Researcher: How does a nanobody grip a surface that mixes greasy side chains, exposed backbone and acidic groups? That is the problem at this site on a bacterial antibiotic biosynthesis monooxygenase.

The target sequence is: MIYVTAFLEVKPGNRAKLVEEFQKIVPEVLAEEGCLGYVPTIDTADPVVDAQTVRPEVVTVVEQWESPAALKAHLDAPHMAAFRERVGDILENVTLYVTEPTQ

The starting nanobody is: EVQVVESGGGLVQPGGSLRLSCAASGFPSGTKIILIAWYRQAPGNQHERVAIIMDDGSTKYRDSVKGRFTISRDNAKNTGYLQMNSLKSEDTAVYYCATAALDEIFRYGKAFYWGQGTQVTVSS

A model of the two together, with the target as the first chain:
Amino acid sequence: MIYVTAFLEVKPGNRAKLVEEFQKIVPEVLAEEGCLGYVPTIDTADPVVDAQTVRPEVVTVVEQWESPAALKAHLDAPHMAAFRERVGDILENVTLYVTEPTQ
Amino acid sequence: EVQVVESGGGLVQPGGSLRLSCAASGFPSGTKIILIAWYRQAPGNQHERVAIIMDDGSTKYRDSVKGRFTISRDNAKNTGYLQMNSLKSEDTAVYYCATAALDEIFRYGKAFYWGQGTQVTVSS
Repeated sequence: MIYVTAFLEVKPGNRAKLVEEFQKIVPEVLAEEGCLGYVPTIDTADPVVDAQTVRPEVVTVVEQWESPAALKAHLDAPHMAAFRERVGDILENVTLYVTEPTQ
Repeated sequence: EVQVVESGGGLVQPGGSLRLSCAASGFPSGTKIILIAWYRQAPGNQHERVAIIMDDGSTKYRDSVKGRFTISRDNAKNTGYLQMNSLKSEDTAVYYCATAALDEIFRYGKAFYWGQGTQVTVSS
């Protein structure tokens, strides 16, 4: 079992559009074999802790997959290719971390 | 509170049939369940998806159950069904239902709601 944290930074004013595009693909992603969780999120409007910097142009996707093979199949899926084509013009930066339980 | 409850498991002879039900309740009024899936786990085996049905009616099946199992849903009742025919000893497992709704994902960050499972035993 593996976790993915993906940070998608958009050009100014485009976060709502990116959220809308995620709403379109989430049903297809959840239907992928090996998907255990796929949740688009945004920073809280007010800082919850002093260390928090609120990022108004970032969508954070919190993901859980059964295996690295499931994640690779997800990244190659046609609906993900279509998603990347639809949002490419509004993205500024994408950072992705793949992690596993410490034990 | 959202609850998912499986029923219809039991002991059956090889070649027999069972029909599992997955009742989802506690969703806010107007919530659309976008998928219902059946998983199973036998002792010592990995958890595996058996069948899935989407809100548009499209389905997918694990190869080992194609032609023997049929998934269906009744959207008015928020209930899914798994008709299991021509059961084999290798179908013995605990069967789990999973449901997902977009409103639960985007409002509460909850991708799947799982039932507690229903035992299916195929034995002579």

Modeller: Every structure and binding effect here is computed rather than measured. Numbering runs sequentially along each chain, not by an antibody scheme. Each round alters the best design so far, which we call the template.

Researcher: The binder's Phe106, in CDR3, rests against target Gln23, Val26 and Pro40. Does the nanobody bind better with F106H?

Modeller: No, it is predicted to bind worse. His106 keeps no stable contact, although binder His47 gains a hydrogen bond to target Glu66. The more polar ring probably suits this largely nonpolar patch less well.

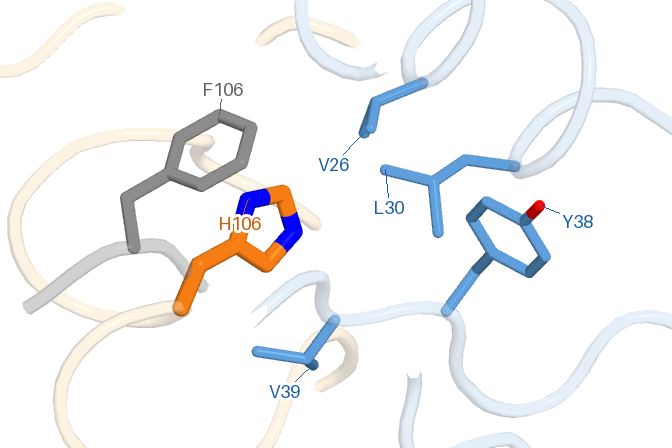
F106H near target Val26, Leu30, Tyr38 and Val39, with the old binder laid onto the new pose, the old side chain gray, the new one orange and target residues blue. These views use one predicted model apiece and draw its polar contacts as dashes; the description keeps to bonds found in a majority of the models.

Researcher: In CDR2, Ile52 touches target Ala31. Is I52A good or bad for binding?

Modeller: Bad, by prediction. Ala52 makes no lasting contact, presumably because a lone methyl group cannot reach the target helix.

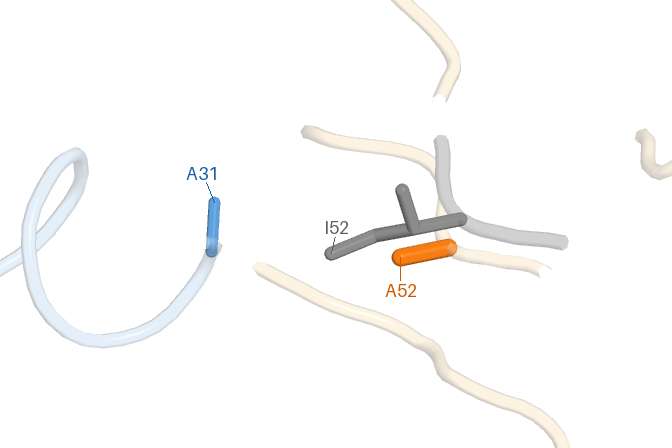
I52A beside target Ala31.

Researcher: Phe112 in CDR3 lies against target Leu30 and Leu36. What does F112K do to the interaction?

Modeller: It loosens the predicted interaction greatly, leaving no reliable bound arrangement. Putting a charge between two leucines, where a nonpolar ring sat, is likely to be costly.

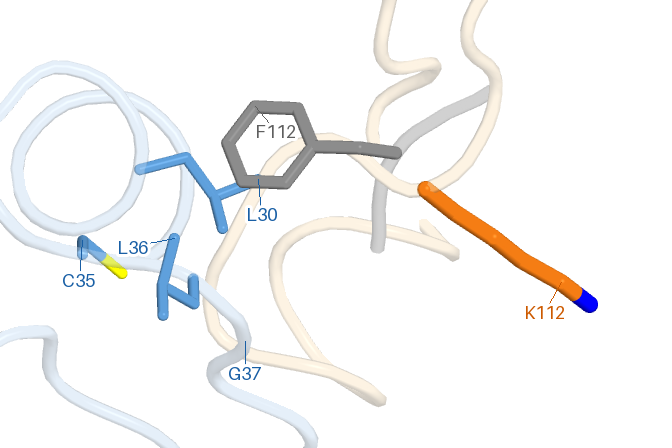
F112K laid onto the earlier design's pose, with target Leu30, Cys35, Leu36 and Gly37.

Researcher: Ile105, also in CDR3, meets target Val26, Leu30 and Val39. Is binding better with I105W?

Modeller: No, predicted binding is far worse, and the nanobody cannot be placed with confidence. The space among those residues may be too small for an indole.

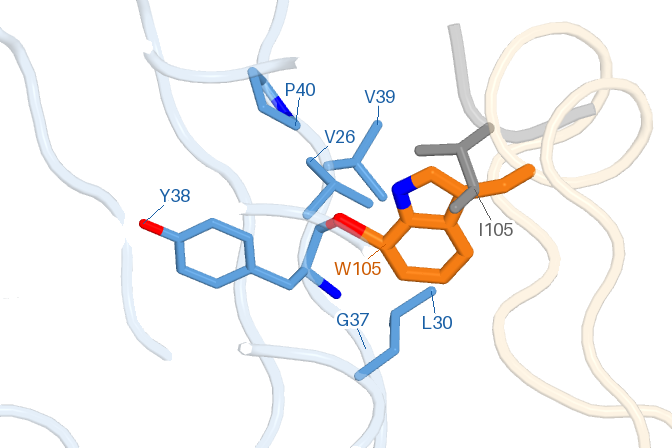
I105W with target Val26, Leu30, Gly37, Tyr38, Val39 and Pro40.

Researcher: Back to the binder's Phe106, on target Gln23, Val26 and Pro40. Is F106M good or bad?

Modeller: Good for predicted binding, so it enters the template. Met106 keeps Gln23 and Pro40 but gives up Val26, so the contacts alone don't explain the gain. A flexible nonpolar chain may settle here more easily than a rigid ring.

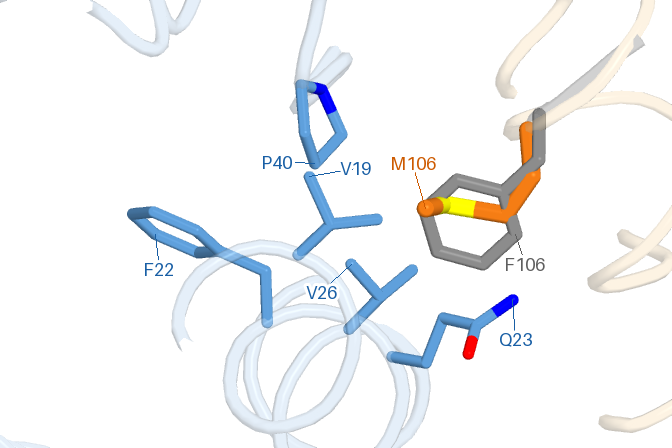
F106M with target Val19, Phe22, Gln23, Val26 and Pro40.

Researcher: Leu35 in CDR1 now touches target Leu30 and Ala31. Tell me what L35W does to the interaction.

Modeller: It loosens the modelled interaction severely, and no trustworthy pose emerges. Tryptophan is probably too bulky so close to the helix.

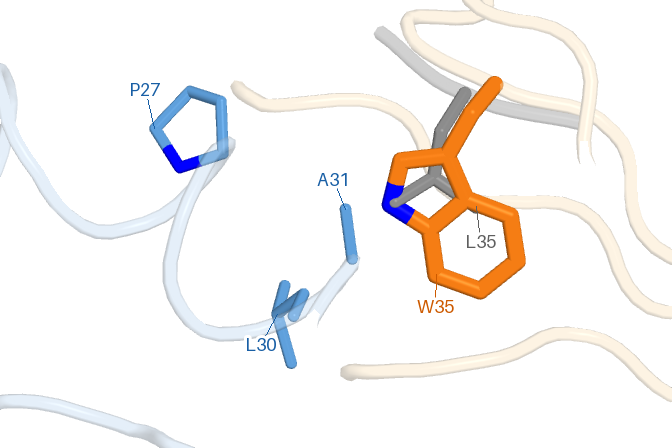
L35W beside target Pro27, Leu30 and Ala31.

Researcher: Ile34 in CDR1 sits on target Pro27, and Ile52 in CDR2 on target Ala31. Does the nanobody bind better with I34L+I52W?

Modeller: No, it is predicted to bind far worse, with no dependable placement. Crowding by tryptophan is plausible, but leucine's different branching could also matter, and this round cannot separate them.

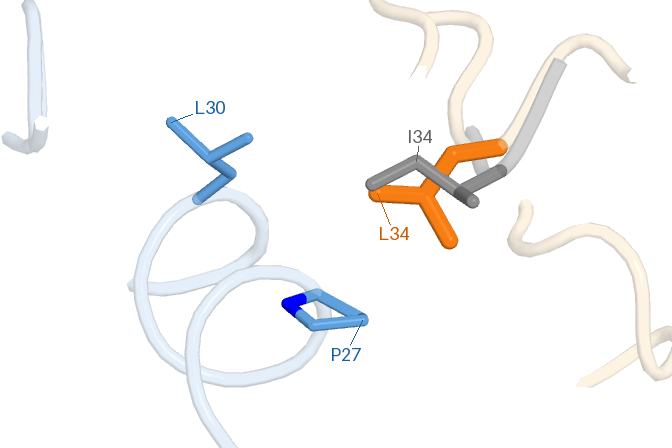
The I34L replacement beside target Pro27 and Leu30.

Researcher: In CDR3, Gly109 grazes target Val39, while Phe112 covers target Leu30 and Leu36. Good or bad for binding: G109P+F112W?

Modeller: Very bad, the prediction says, and the bound position becomes uncertain. Proline may restrict the loop's backbone, tryptophan may overfill its space, or both.

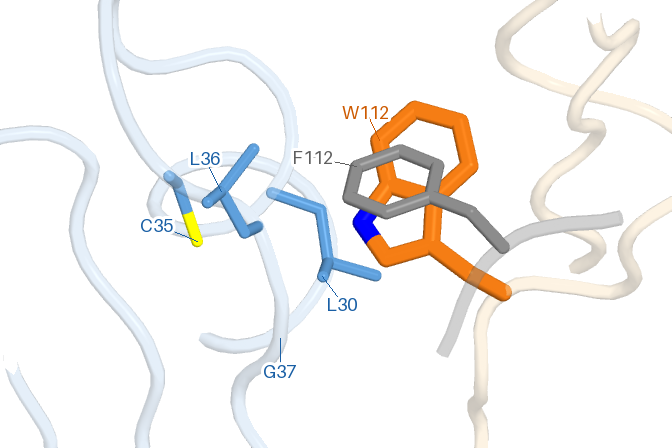
The F112W replacement with target Leu30, Cys35, Leu36 and Gly37.

Researcher: The template's Met106 leans on target Gln23 and Pro40. What does M106S do to the interaction?

Modeller: It loosens the computed interaction sharply. Ser106 only brushes Gln23, while binder Leu35 loses target Ala31 and binder Ile105 loses target Val26. Together with the histidine result, this suggests that position 106 needs a sizeable nonpolar side chain.

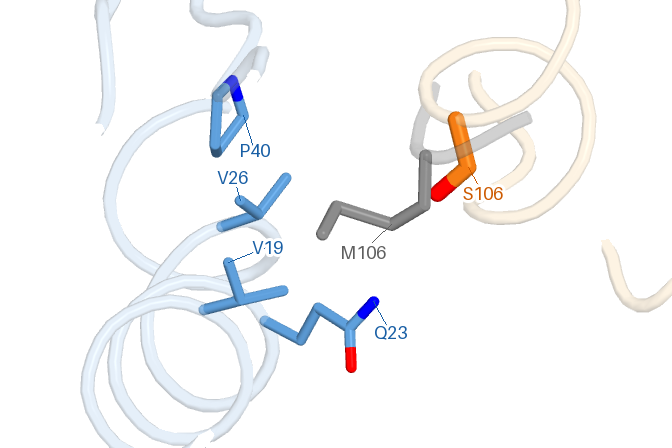
M106S with target Val19, Gln23, Val26 and Pro40.

Researcher: Ala111 in CDR3 rests on Gly37, in a target strand. Is binding better with A111T?

Modeller: Yes, predicted binding improves, and Thr111 joins the template. It keeps Gly37, reaches target Leu30 and hydrogen-bonds to the backbone of target Tyr38. Threonine probably suits the spot because it offers the strand a polar partner with little added bulk.

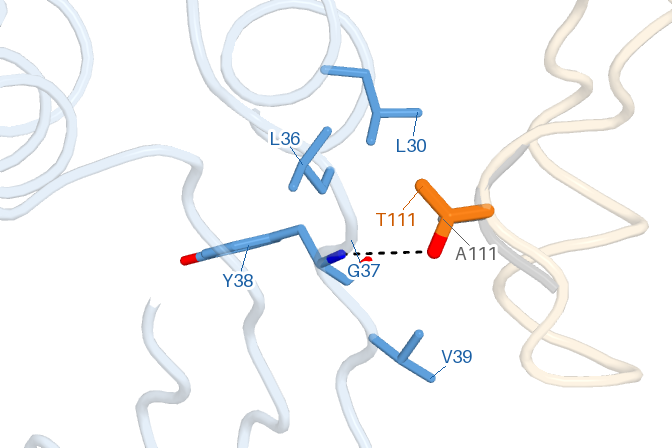
A111T with target Leu30, Leu36, Gly37, Tyr38 and Val39.

Researcher: Next door, binder Phe112 still spans target Leu30 and Leu36. Is F112V good or bad?

Modeller: Very bad for modelled binding. Val112 touches Leu36 and forms a backbone-to-backbone hydrogen bond with it, but misses Leu30. Binder Thr111 loses target Leu30 and its bond to Tyr38, and binder Ile105 loses target Val26.

There are gains too: binder Tyr39 and Arg49 make hydrogen bonds involving backbone with target Gly34 and Glu33, respectively, and binder Leu102 meets target Pro27. The shorter side chain seems to let the interface shift into a poorer fit.

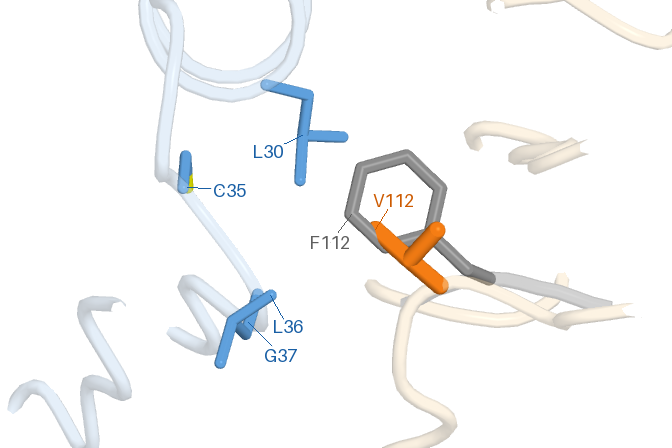
F112V with target Leu30, Cys35, Leu36 and Gly37.

Researcher: And what does F112L do, replacing the same ring on those two target leucines?

Modeller: It greatly loosens the predicted interaction. Leu112 just skims target Leu36, and the bond from Thr111 to target Tyr38 disappears again. Being nonpolar is apparently not enough: the ring's reach and flat shape may also hold its neighbour in place.

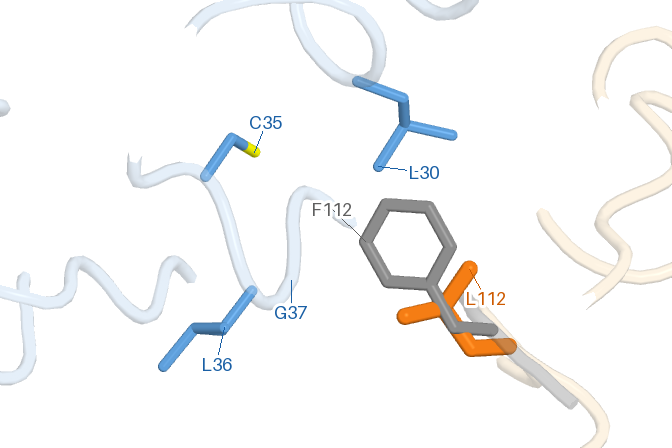
F112L with target Leu30, Cys35, Leu36 and Gly37.

Researcher: In CDR2, Ile52 touches target Ala31, and Met54 lies over target Pro27 and Ala31. Does the nanobody bind better with I52F+M54T?

Modeller: No, it is expected to bind worse. Phe52 keeps Ala31 and binder Ile34 picks up target Leu30, but Thr54 has no consistent contact. Losing methionine's cover of the helix is a likely cause, though neither replacement is isolated.

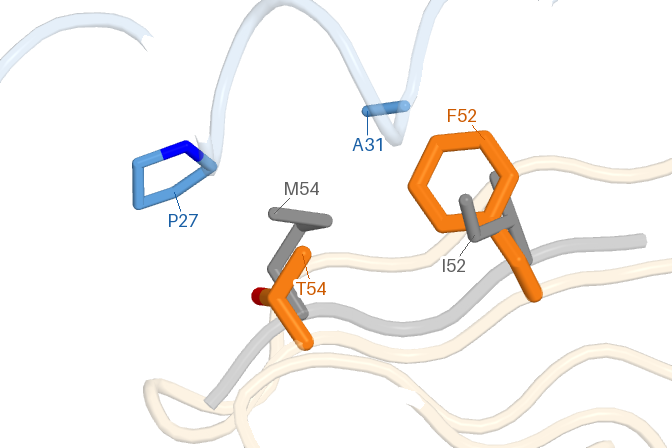
I52F+M54T beside target Pro27 and Ala31.

Researcher: The binder's Thr111 touches target Leu30 and Gly37 and bonds to the Tyr38 backbone. Good or bad for binding: T111M?

Modeller: Very bad, by prediction. Met111 spreads across target Leu30, Gly37, Tyr38 and Val39, but the hydrogen bond is gone and binder Phe112 loses target Leu36. Broader contact probably cannot repay the loss of a polar partner and the disturbance next door.

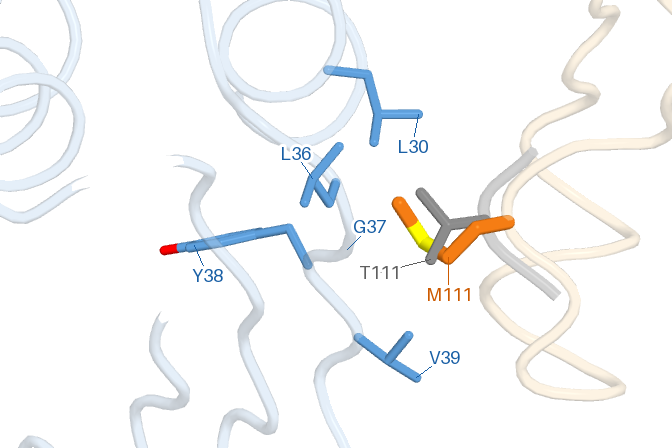
T111M with target Leu30, Leu36, Gly37, Tyr38 and Val39.

Researcher: In this template, Leu35 in CDR1 touches target Leu30, while Arg107 in CDR3 has no regular target partner. What does L35A+R107K do to the interaction?

Modeller: It tightens the predicted interaction, and both replacements enter the template. Neither new residue holds a contact itself. Elsewhere, binder Ile34 gains target Leu30, binder Leu102 gains target Gln23, and framework Arg49 bonds to the backbone of target Glu32. Packing is lost between binder Arg49, Ile52 and Thr111 and target Glu33, Ala31 and Leu30, respectively. A smaller residue at 35 may let the surfaces resettle, but the lysine could also contribute.

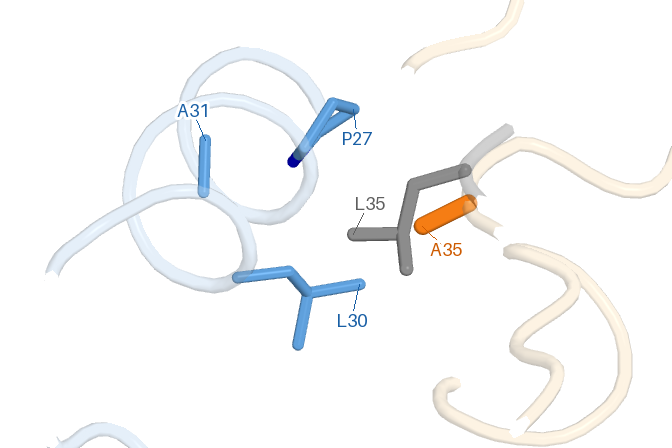
The L35A replacement beside target Pro27, Leu30 and Ala31.

Researcher: In CDR3, Ala100 only just reaches target Leu30, and Phe112 sits on Leu30 and Leu36. Is binding better with A100I+F112W?

Modeller: No, computed binding is far worse. Both new residues press on Leu30, but Trp112 leaves Leu36. Binder Ile34 loses Leu30 and Thr111 loses its bond to target Tyr38, although binder Arg49 and Ile52 regain their packing on target Glu33 and Ala31. The pair may crowd Leu30, and neither can be blamed alone.

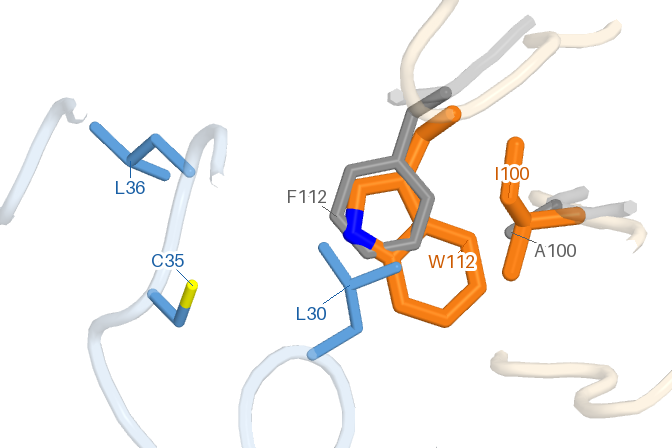
A100I+F112W with target Leu30, Cys35 and Leu36.

Researcher: Asp55 in CDR2 makes no sustained contact with the target. Is D55E good or bad?

Modeller: Neither: predicted binding is about the same, and the template keeps Asp55. Glu55 finds no steady partner either, so lengthening the acid probably changes little that the target can sense.

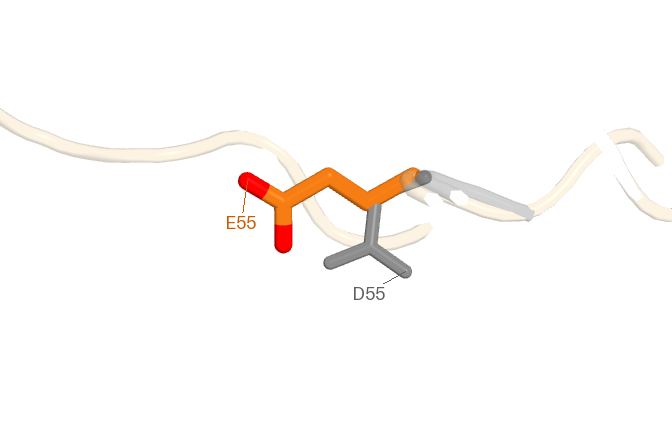
D55E, with no target residue close enough to be drawn.

Researcher: Which design comes out best overall?

Modeller: The one carrying L35A+F106M+R107K+A111T. It is predicted to bind far better than the starting nanobody, and its interface is modelled with confidence.

Its sequence is: EVQVVESGGGLVQPGGSLRLSCAASGFPSGTKIIAIAWYRQAPGNQHERVAIIMDDGSTKYRDSVKGRFTISRDNAKNTGYLQMNSLKSEDTAVYYCATAALDEIMKYGKTFYWGQGTQVTVSS

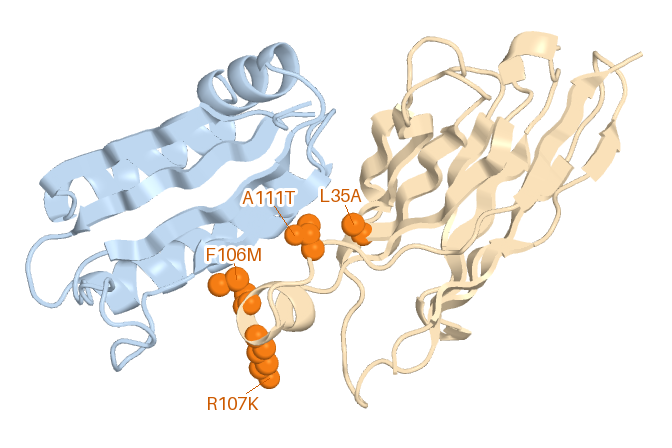
The whole final complex, with the target pale blue, the binder pale orange and the side chains changed from the start as orange spheres.

Researcher: So what does this target want from a binder?

Modeller: The predictions favor closely fitted nonpolar cover of the target helix from Gln23 to Ala31 and of the neighbouring strand. CDR3 supplies most of it. Phenylalanine is preferred at 112, bridging target Leu30 and Leu36. Methionine suits 106, against target Gln23 and Pro40, while binder Leu102 and Ile105 cover target Val26. At 111, threonine provides a compact hydrogen-bonding partner for the target's Tyr38 backbone.

Around that core, binder Ile34 and Met54 cover target Pro27, and framework Tyr39 meets target Leu36. Framework Arg49 bonds to the backbone of target Ala31 and Glu32 and forms a salt bridge with Glu33. A small residue at binder position 35 is favored, at least alongside Lys107.

The predictions argue against lysine or smaller aliphatic residues at 112, polar residues at 106, methionine at 111, and tryptophan at 35 or 105. Alanine at 52 also fares worse in the starting design, while tryptophan at 52 or 112 and threonine at 54 are suspect only from paired replacements. Avoid adding bulk merely to touch more of the target, especially when it costs the hydrogen bond to the strand.